# Editing a minibinder against a halobacterial endonuclease domain

Our target is a PD(D/E)XK endonuclease domain-containing protein from Halobacteria.

Target sequence: MDDMNNSSRQGEKSELAVASELMEKGFGVSFPFGHDHQYDLIVDMDGALYRIQVKTAKHEEGNRYYIQANANHYDKKYVDLLAGYLEKKATFFIPIDEASGKRQRVTFTDLDQMGPKVNQQRSNHISKYRFGQAIRRV

Starting binder: MPLRVSTTAVKKGKNLIVTVTANRKLDYTASLMKGVELLAEKKLKFVKKTKSGDYVYQAKIPIKQKAVVIVRARDKNWGKGGLAASGYQ

Modelled complex:
Amino acid sequence: MDDMNNSSRQGEKSELAVASELMEKGFGVSFPFGHDHQYDLIVDMDGALYRIQVKTAKHEEGNRYYIQANANHYDKKYVDLLAGYLEKKATFFIPIDEASGKRQRVTFTDLDQMGPKVNQQRSNHISKYRFGQAIRRV
Amino acid sequence: MPLRVSTTAVKKGKNLIVTVTANRKLDYTASLMKGVELLAEKKLKFVKKTKSGDYVYQAKIPIKQKAVVIVRARDKNWGKGGLAASGYQ
């Protein structure tokens, strides 16, 4: 297998990036074998297992990112977190309960590249969704 | 039948020798990662079948730094594959 030139390859890169960062933090990572799974990987945090669906995040205007997170596509019984990866820029994690509901996408901002008042006007700052912060709300 | 995969990664000179021992013949690929950066990727080649009936696959991958090693498995005949991960740093 060499270079892949389609959306399947983009999804694989996102899964690899998320897995690599979790493994560098010292967590175990497993990928399900087969098809029809509602998650892409499992993270093992000292024996606690969490199921993660990975999405390739898209850049919106400015310092904003989003993933398509239609809760109707995910059964909360089978997924604990959504993860997003914007190539070479950011990873973030959303507890599935926070992605549920009526929104078809979740948008995030990066305060380090915005003015001092942006956080007051937006509830979805990416620091809330770093793995360490997000996992505490699962 | 659940897939059972074990992996090792051993540095030999300027190369990382990635070895998979598994209970199924599948397409195995090793990806070397540093943070979010893909450093290298190589398909493992079949080497042998053990007396216990396991299949051994291997790849030699040039390396310049420590990396996380992720091995993924795919079943060519299904058109969709599963993934198995293992790490090395």

The structures and binding effects we discuss may be plausible, but they are computed rather than measured.

## 1. V36I + D75F + G82I

We begin with three loop positions. The binder's Val36 rests on the target's Ala17, Glu21 and Tyr85, while Asp75 meets target Phe33 and Gly82 only grazes it.

With these edits, the binder is predicted to hold the target much less firmly. Yet Ile36 reaches further, to target Lys88, Lys89 and Ala90. Phe75 and Ile82 both contact target Phe33, and the binder's Arg24 and Leu26 lose it, so crowding there may be the trouble. We keep the starting design.

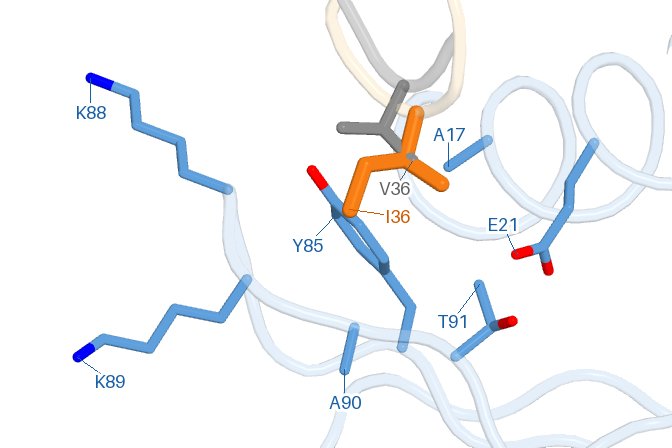
V36I beside target Ala17, Glu21, Tyr85 and Lys88 to Thr91, with the old side chain gray, the new one orange and the target blue. The close-ups each come from a single predicted structure, whose polar contacts are dashed; only those that persist from model to model count as bonds in the text.

## 2. S31Y + A73M + L83K

The binder's Ser31 touches target Leu16, Ala73 touches target Phe33, and Leu83 lies on target Phe31.

Predicted affinity after these edits improves. Tyr31 keeps Leu16 and adds a hydrogen bond to target Glu12, Met73 stays on Phe33, and Lys83 makes little contact. The binder's Arg72 also switches its salt bridge from target Glu12 to Glu15, leaving the like charge of target Arg9. Either the new bond or that relief could help. All three edits carry forward in the best design so far.

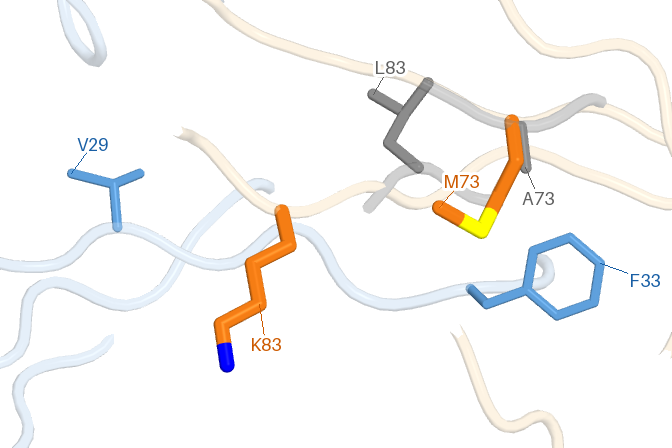
L83K and A73M, with target Val29 and Phe33.

## 3. G35L + I70W

The binder's Gly35 hydrogen-bonds through its backbone to target Ser20 and Glu24. Ile70 sits against target Leu16, Met23 and Phe31.

These edits send predicted affinity sharply down, and the model cannot place the binder reliably. Both add bulk where the partners already lie close, which probably pushes them apart. We keep neither.

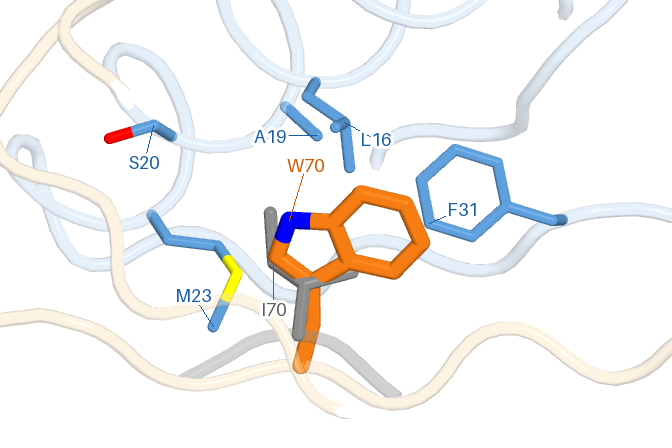
I70W overlaid on the earlier pose, near target Leu16, Met23 and Phe31.

## 4. M33H + G35L + V68N

Now Gly35 changes along with the binder's Met33, which covers target Leu16 and Ser20, and Val68, which contacts target Met23 and Glu24.

The modelled hold is far weaker, again without a dependable pose. Leucine at 35 is common to both steps, but putting polar groups in place of two greasy side chains could be just as costly. The step 2 design stands.

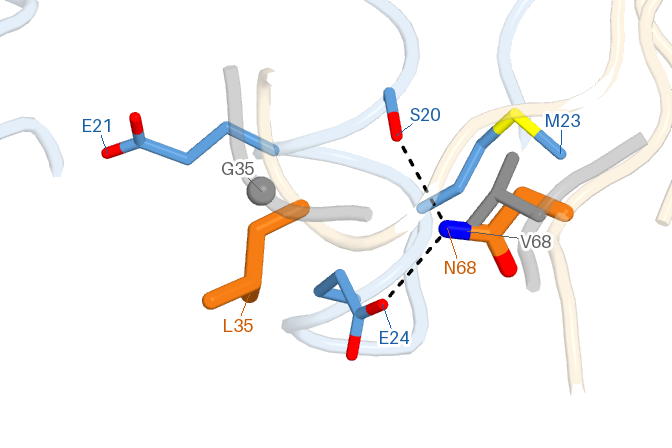
G35L and V68N, with target Ser20, Glu21, Met23 and Glu24.

## 5. L3M + A84R + A85E

The binder's Leu3 leans on target Phe33. Ala84 touches target Met23, which Ala85 only brushes.

Expected affinity is reduced. Arg84 lies against target Phe31 instead, and neither Met3 nor Glu85 finds a steady partner. Giving up small nonpolar contacts may account for the loss, so we set these edits aside.

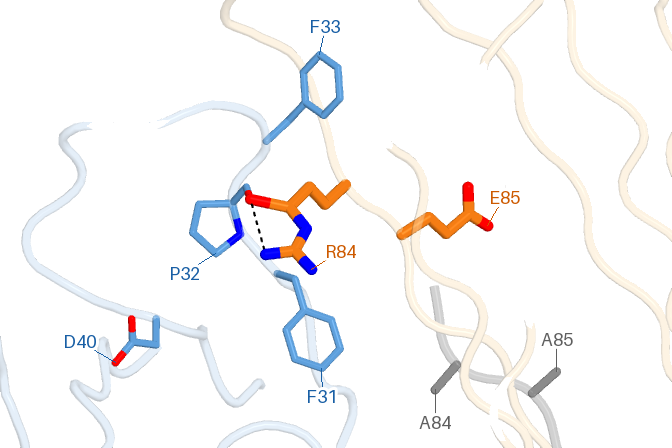
A84R and A85E, with target Phe31, Pro32, Phe33 and Asp40.

## 6. L3V + Y31L + R72K

Alongside Leu3, we change the binder's Tyr31, which contacts target Glu12 and Leu16, and Arg72, which pairs with target Glu15 and lies on Phe31.

Predicted affinity falls steeply, and no trustworthy pose emerges. Each replacement is smaller, so the combined loss of surface is a possible cause. We stay with step 2.

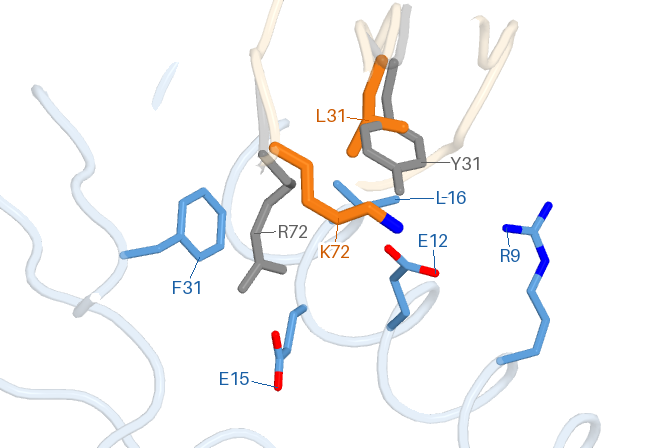
R72K and Y31L overlaid on the earlier pose, near target Glu12, Glu15, Leu16 and Phe31.

## 7. V36F + R72W

The binder's Val36 now touches target Ala17, Glu21, Tyr85 and Lys88, and Arg72 still has its salt bridge to target Glu15.

With these edits, the binder is predicted to hold the target more firmly. Phe36 keeps valine's partners and extends to target Lys89, Ala90 and Thr91. Trp72 spreads across target Glu12, Glu15, Leu16 and Phe31.

Notice the price: that salt bridge goes, as does the hydrogen bond from binder Tyr31. Broad aromatic packing seems to outweigh both, though we cannot divide the credit between the rings. This becomes the best design so far. In it, the binder's Arg74 pairs with target Glu12, and Lys83 with target Glu15.

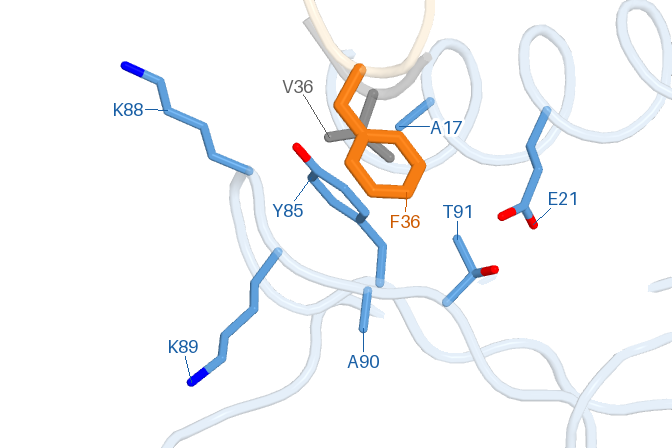
V36F, with target Ala17, Glu21, Tyr85 and Lys88 to Thr91.

## 8. M33Q + G87E

The binder's Met33 lies over target Leu16 and Ser20, and Gly87 scarcely reaches target Met23.

Computed affinity after these edits drops. Gln33 has the same partners and Glu87 stays marginal, but binder Gly35 loses its bond to target Ser20, and Phe36 loses target Ala17. A polar amide may sit less well on this helix than methionine does. Neither edit stays.

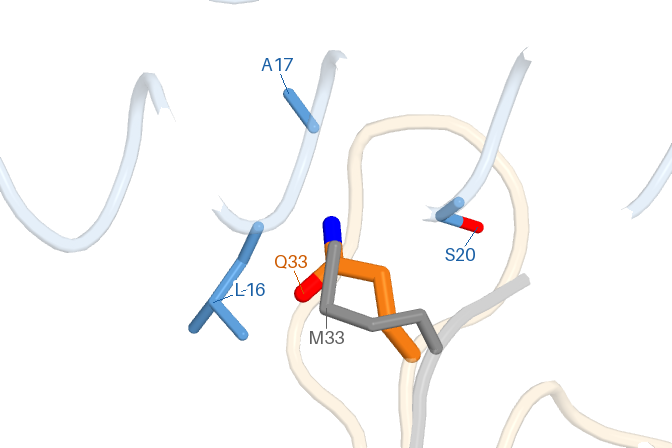
M33Q, with target Leu16, Ala17 and Ser20.

## 9. K34E + I70L + R74M

The binder's Lys34 skims target Ser20 and Glu24, Ile70 contacts target Leu16, Met23 and Phe31, and Arg74 pairs with target Glu12.

Here predicted affinity falls. Leu70 keeps the same neighbours and Glu34 remains peripheral, while Met74 has no steady contact. The missing salt bridge is a reasonable suspect, even though binder Glu37 gains one with target Lys88. We keep step 7.

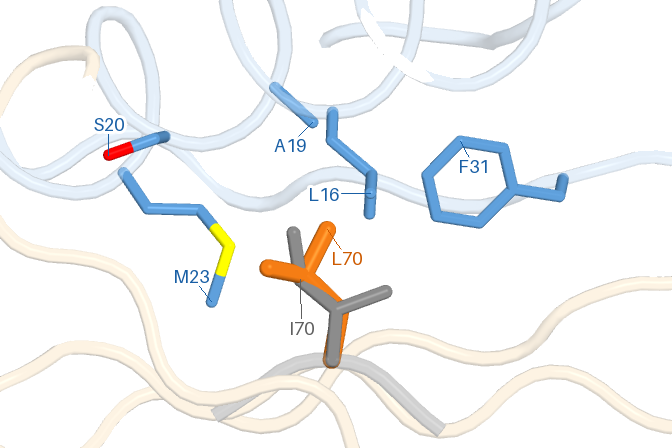
I70L, with target Leu16, Met23 and Phe31.

## 10. Y31A + K80H

The binder's Tyr31 rests on target Leu16, and Lys80 has no regular partner.

The binder is expected to grip less firmly. Ala31 still touches Leu16 and His80 reaches target His35, but binder Trp72 loses target Glu15 and Phe31. Perhaps tyrosine helps by bracing the tryptophan. These edits are left behind.

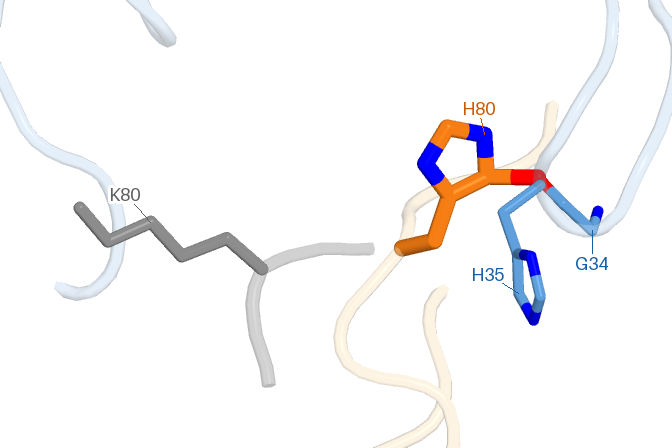
K80H, with target Gly34 and His35.

## 11. V69A + S86V

The binder's Val69 hardly meets target Met23, and Ser86 makes no lasting contact.

Predicted affinity is about unchanged. The replacements are just as uninvolved, which probably explains why. Step 7 remains the best design so far.

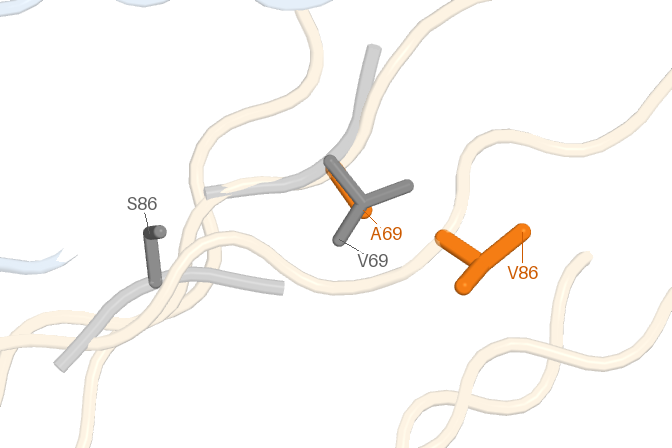
S86V and V69A, with no target residue close enough to draw.

## 12. L3M + R24W + K83M

The binder's Leu3 contacts target Phe33, Arg24 grazes it, and Lys83 pairs with target Glu15.

Through these edits, modelled affinity holds roughly steady. Met3 and Trp24 both lie on target Phe33, and Met83 trades the salt bridge for contact with target Phe31. The changes may cancel, or may each matter little. We adopt none.

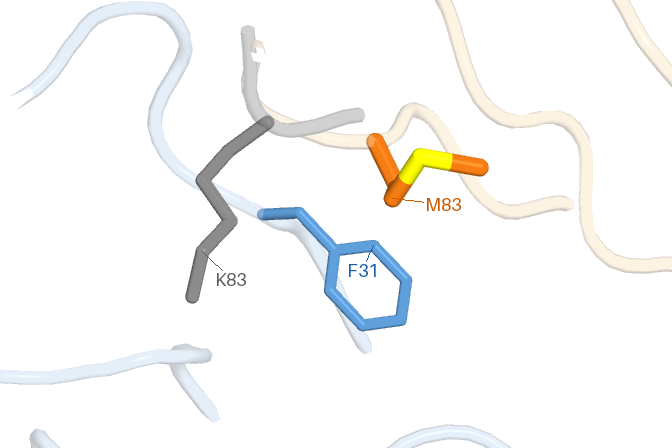
K83M, with target Phe31.

## 13. K34N + K83N

Both binder lysines become asparagine: Lys34, at the fringe of target Ser20 and Glu24, and Lys83, the partner of target Glu15.

The binder is predicted to hold on about as firmly. Neither asparagine makes much contact, so this time nothing evident replaces the salt bridge, suggesting it is dispensable. Step 7 stands.

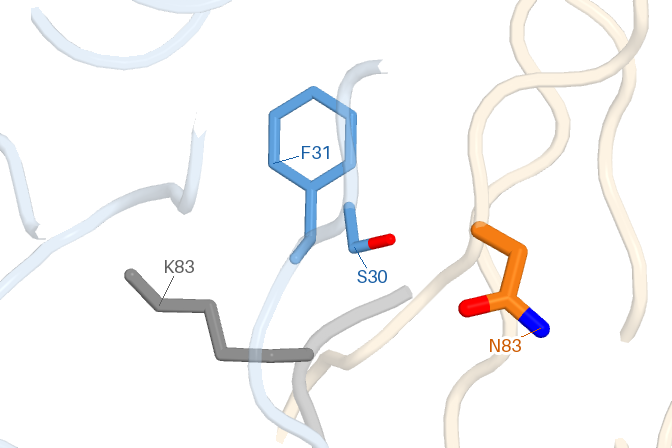
K83N, with target Ser30 and Phe31.

## 14. M33N + I70F

We return to the binder's Met33, on target Leu16 and Ser20, and Ile70, on target Leu16, Met23 and Phe31.

Computed affinity is greatly reduced, and the pose is uncertain. This echoes earlier steps, with a polar residue at 33 and a ring at 70. Either could spoil the fit against the helix, and we discard both.

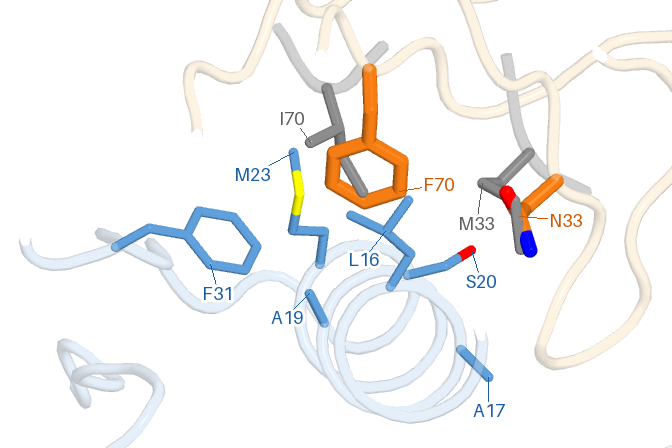
I70F and M33N, with target Leu16, Ser20, Met23 and Phe31.

## 15. F36L + E41D + R74M

The binder's Phe36 spans target Ala17, Glu21, Tyr85 and Lys88 to Thr91. Glu41 pairs with target Arg9, and Arg74 with target Glu12.

Predicted affinity falls a long way. Leu36 misses Glu21, Lys88 and Thr91, and both salt bridges vanish, with aspartate presumably too short to reach. All three losses could contribute, and we keep step 7.

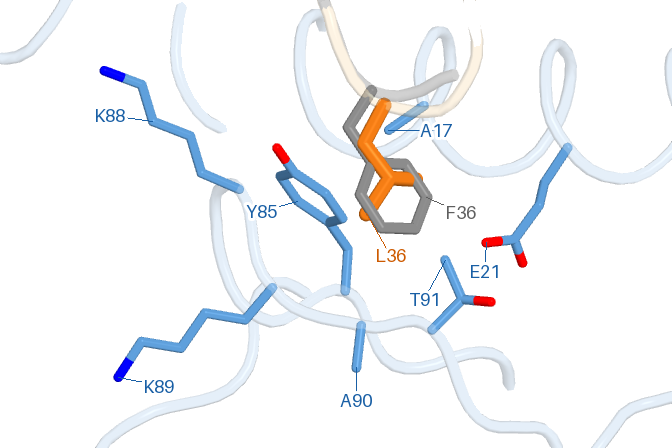
F36L, with target Ala17, Glu21, Tyr85 and Lys88 to Thr91.

## 16. R24Y + F36I + E41A

Again we change the binder's broadly packed Phe36 and its Glu41, the partner of target Arg9, together with Arg24 at the edge of target Phe33.

The modelled hold is much weaker. Ile36 misses target Glu21, Ala90 and Thr91, while Tyr24 and Ala41 make no steady contact. Reduced packing and the lost charge pair are likely causes. These edits go no further.

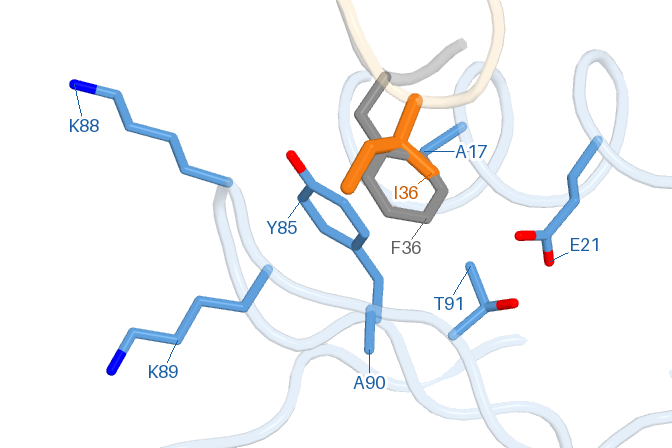
F36I, with target Ala17, Glu21, Tyr85 and Lys88 to Thr91.

## 17. F36I + W72K + K83L

Here Phe36 changes with the binder's Trp72, which covers target Glu12, Glu15, Leu16 and Phe31, and Lys83, which pairs with target Glu15.

Expected affinity is sharply reduced. Ile36 falls short of target Ala90 and Thr91, and Leu83 only brushes target Phe31. Lys72 takes over the Glu15 salt bridge and binder Tyr31 regains its hydrogen bond, but these apparently cannot make up for losing both rings. We keep none of these edits.

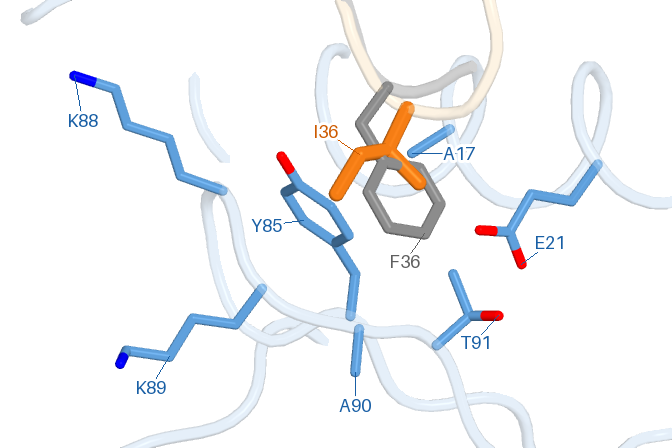
F36I in this variant, with target Ala17, Glu21, Tyr85 and Lys88 to Thr91.

## What the predictions favor

The overall best comes from step 7 and carries S31Y + V36F + R72W + A73M + L83K. Its modelled interface is confident, and its predicted binding is far better than at the start.

Final binder: MPLRVSTTAVKKGKNLIVTVTANRKLDYTAYLMKGFELLAEKKLKFVKKTKSGDYVYQAKIPIKQKAVVIVWMRDKNWGKGGKAASGYQ

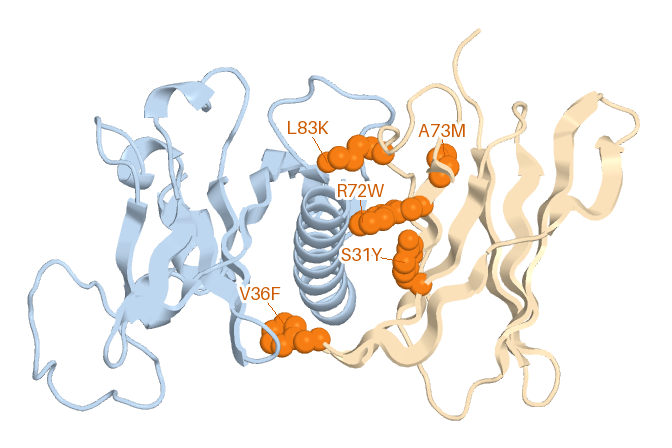
The whole final complex, with the target pale blue, the binder pale orange and the changed side chains as orange spheres.

Since the edits come in groups, advice on any one position is an inference. The predictions favor two aromatic anchors on the binder: Phe36 between the target's helix and its Tyr85 to Thr91 stretch, and Trp72 over target Leu16, Phe31 and the nearby glutamates. Tyr31 appears to support the latter.

Along the target helix, they favor nonpolar Met33, Val68 and Ile70, with Gly35 allowing close backbone bonds. Binder Leu3, Leu26, Met73 and Trp78 surround target Phe33. The charges that look worth keeping are binder Glu41 for target Arg9 and binder Arg74 for target Glu12, whereas positions 34, 69, 83 and 86 seem tolerant.

On the binder, the predictions argue against shrinking either anchor, adding bulk at 35 or 70, and placing polar side chains at 33.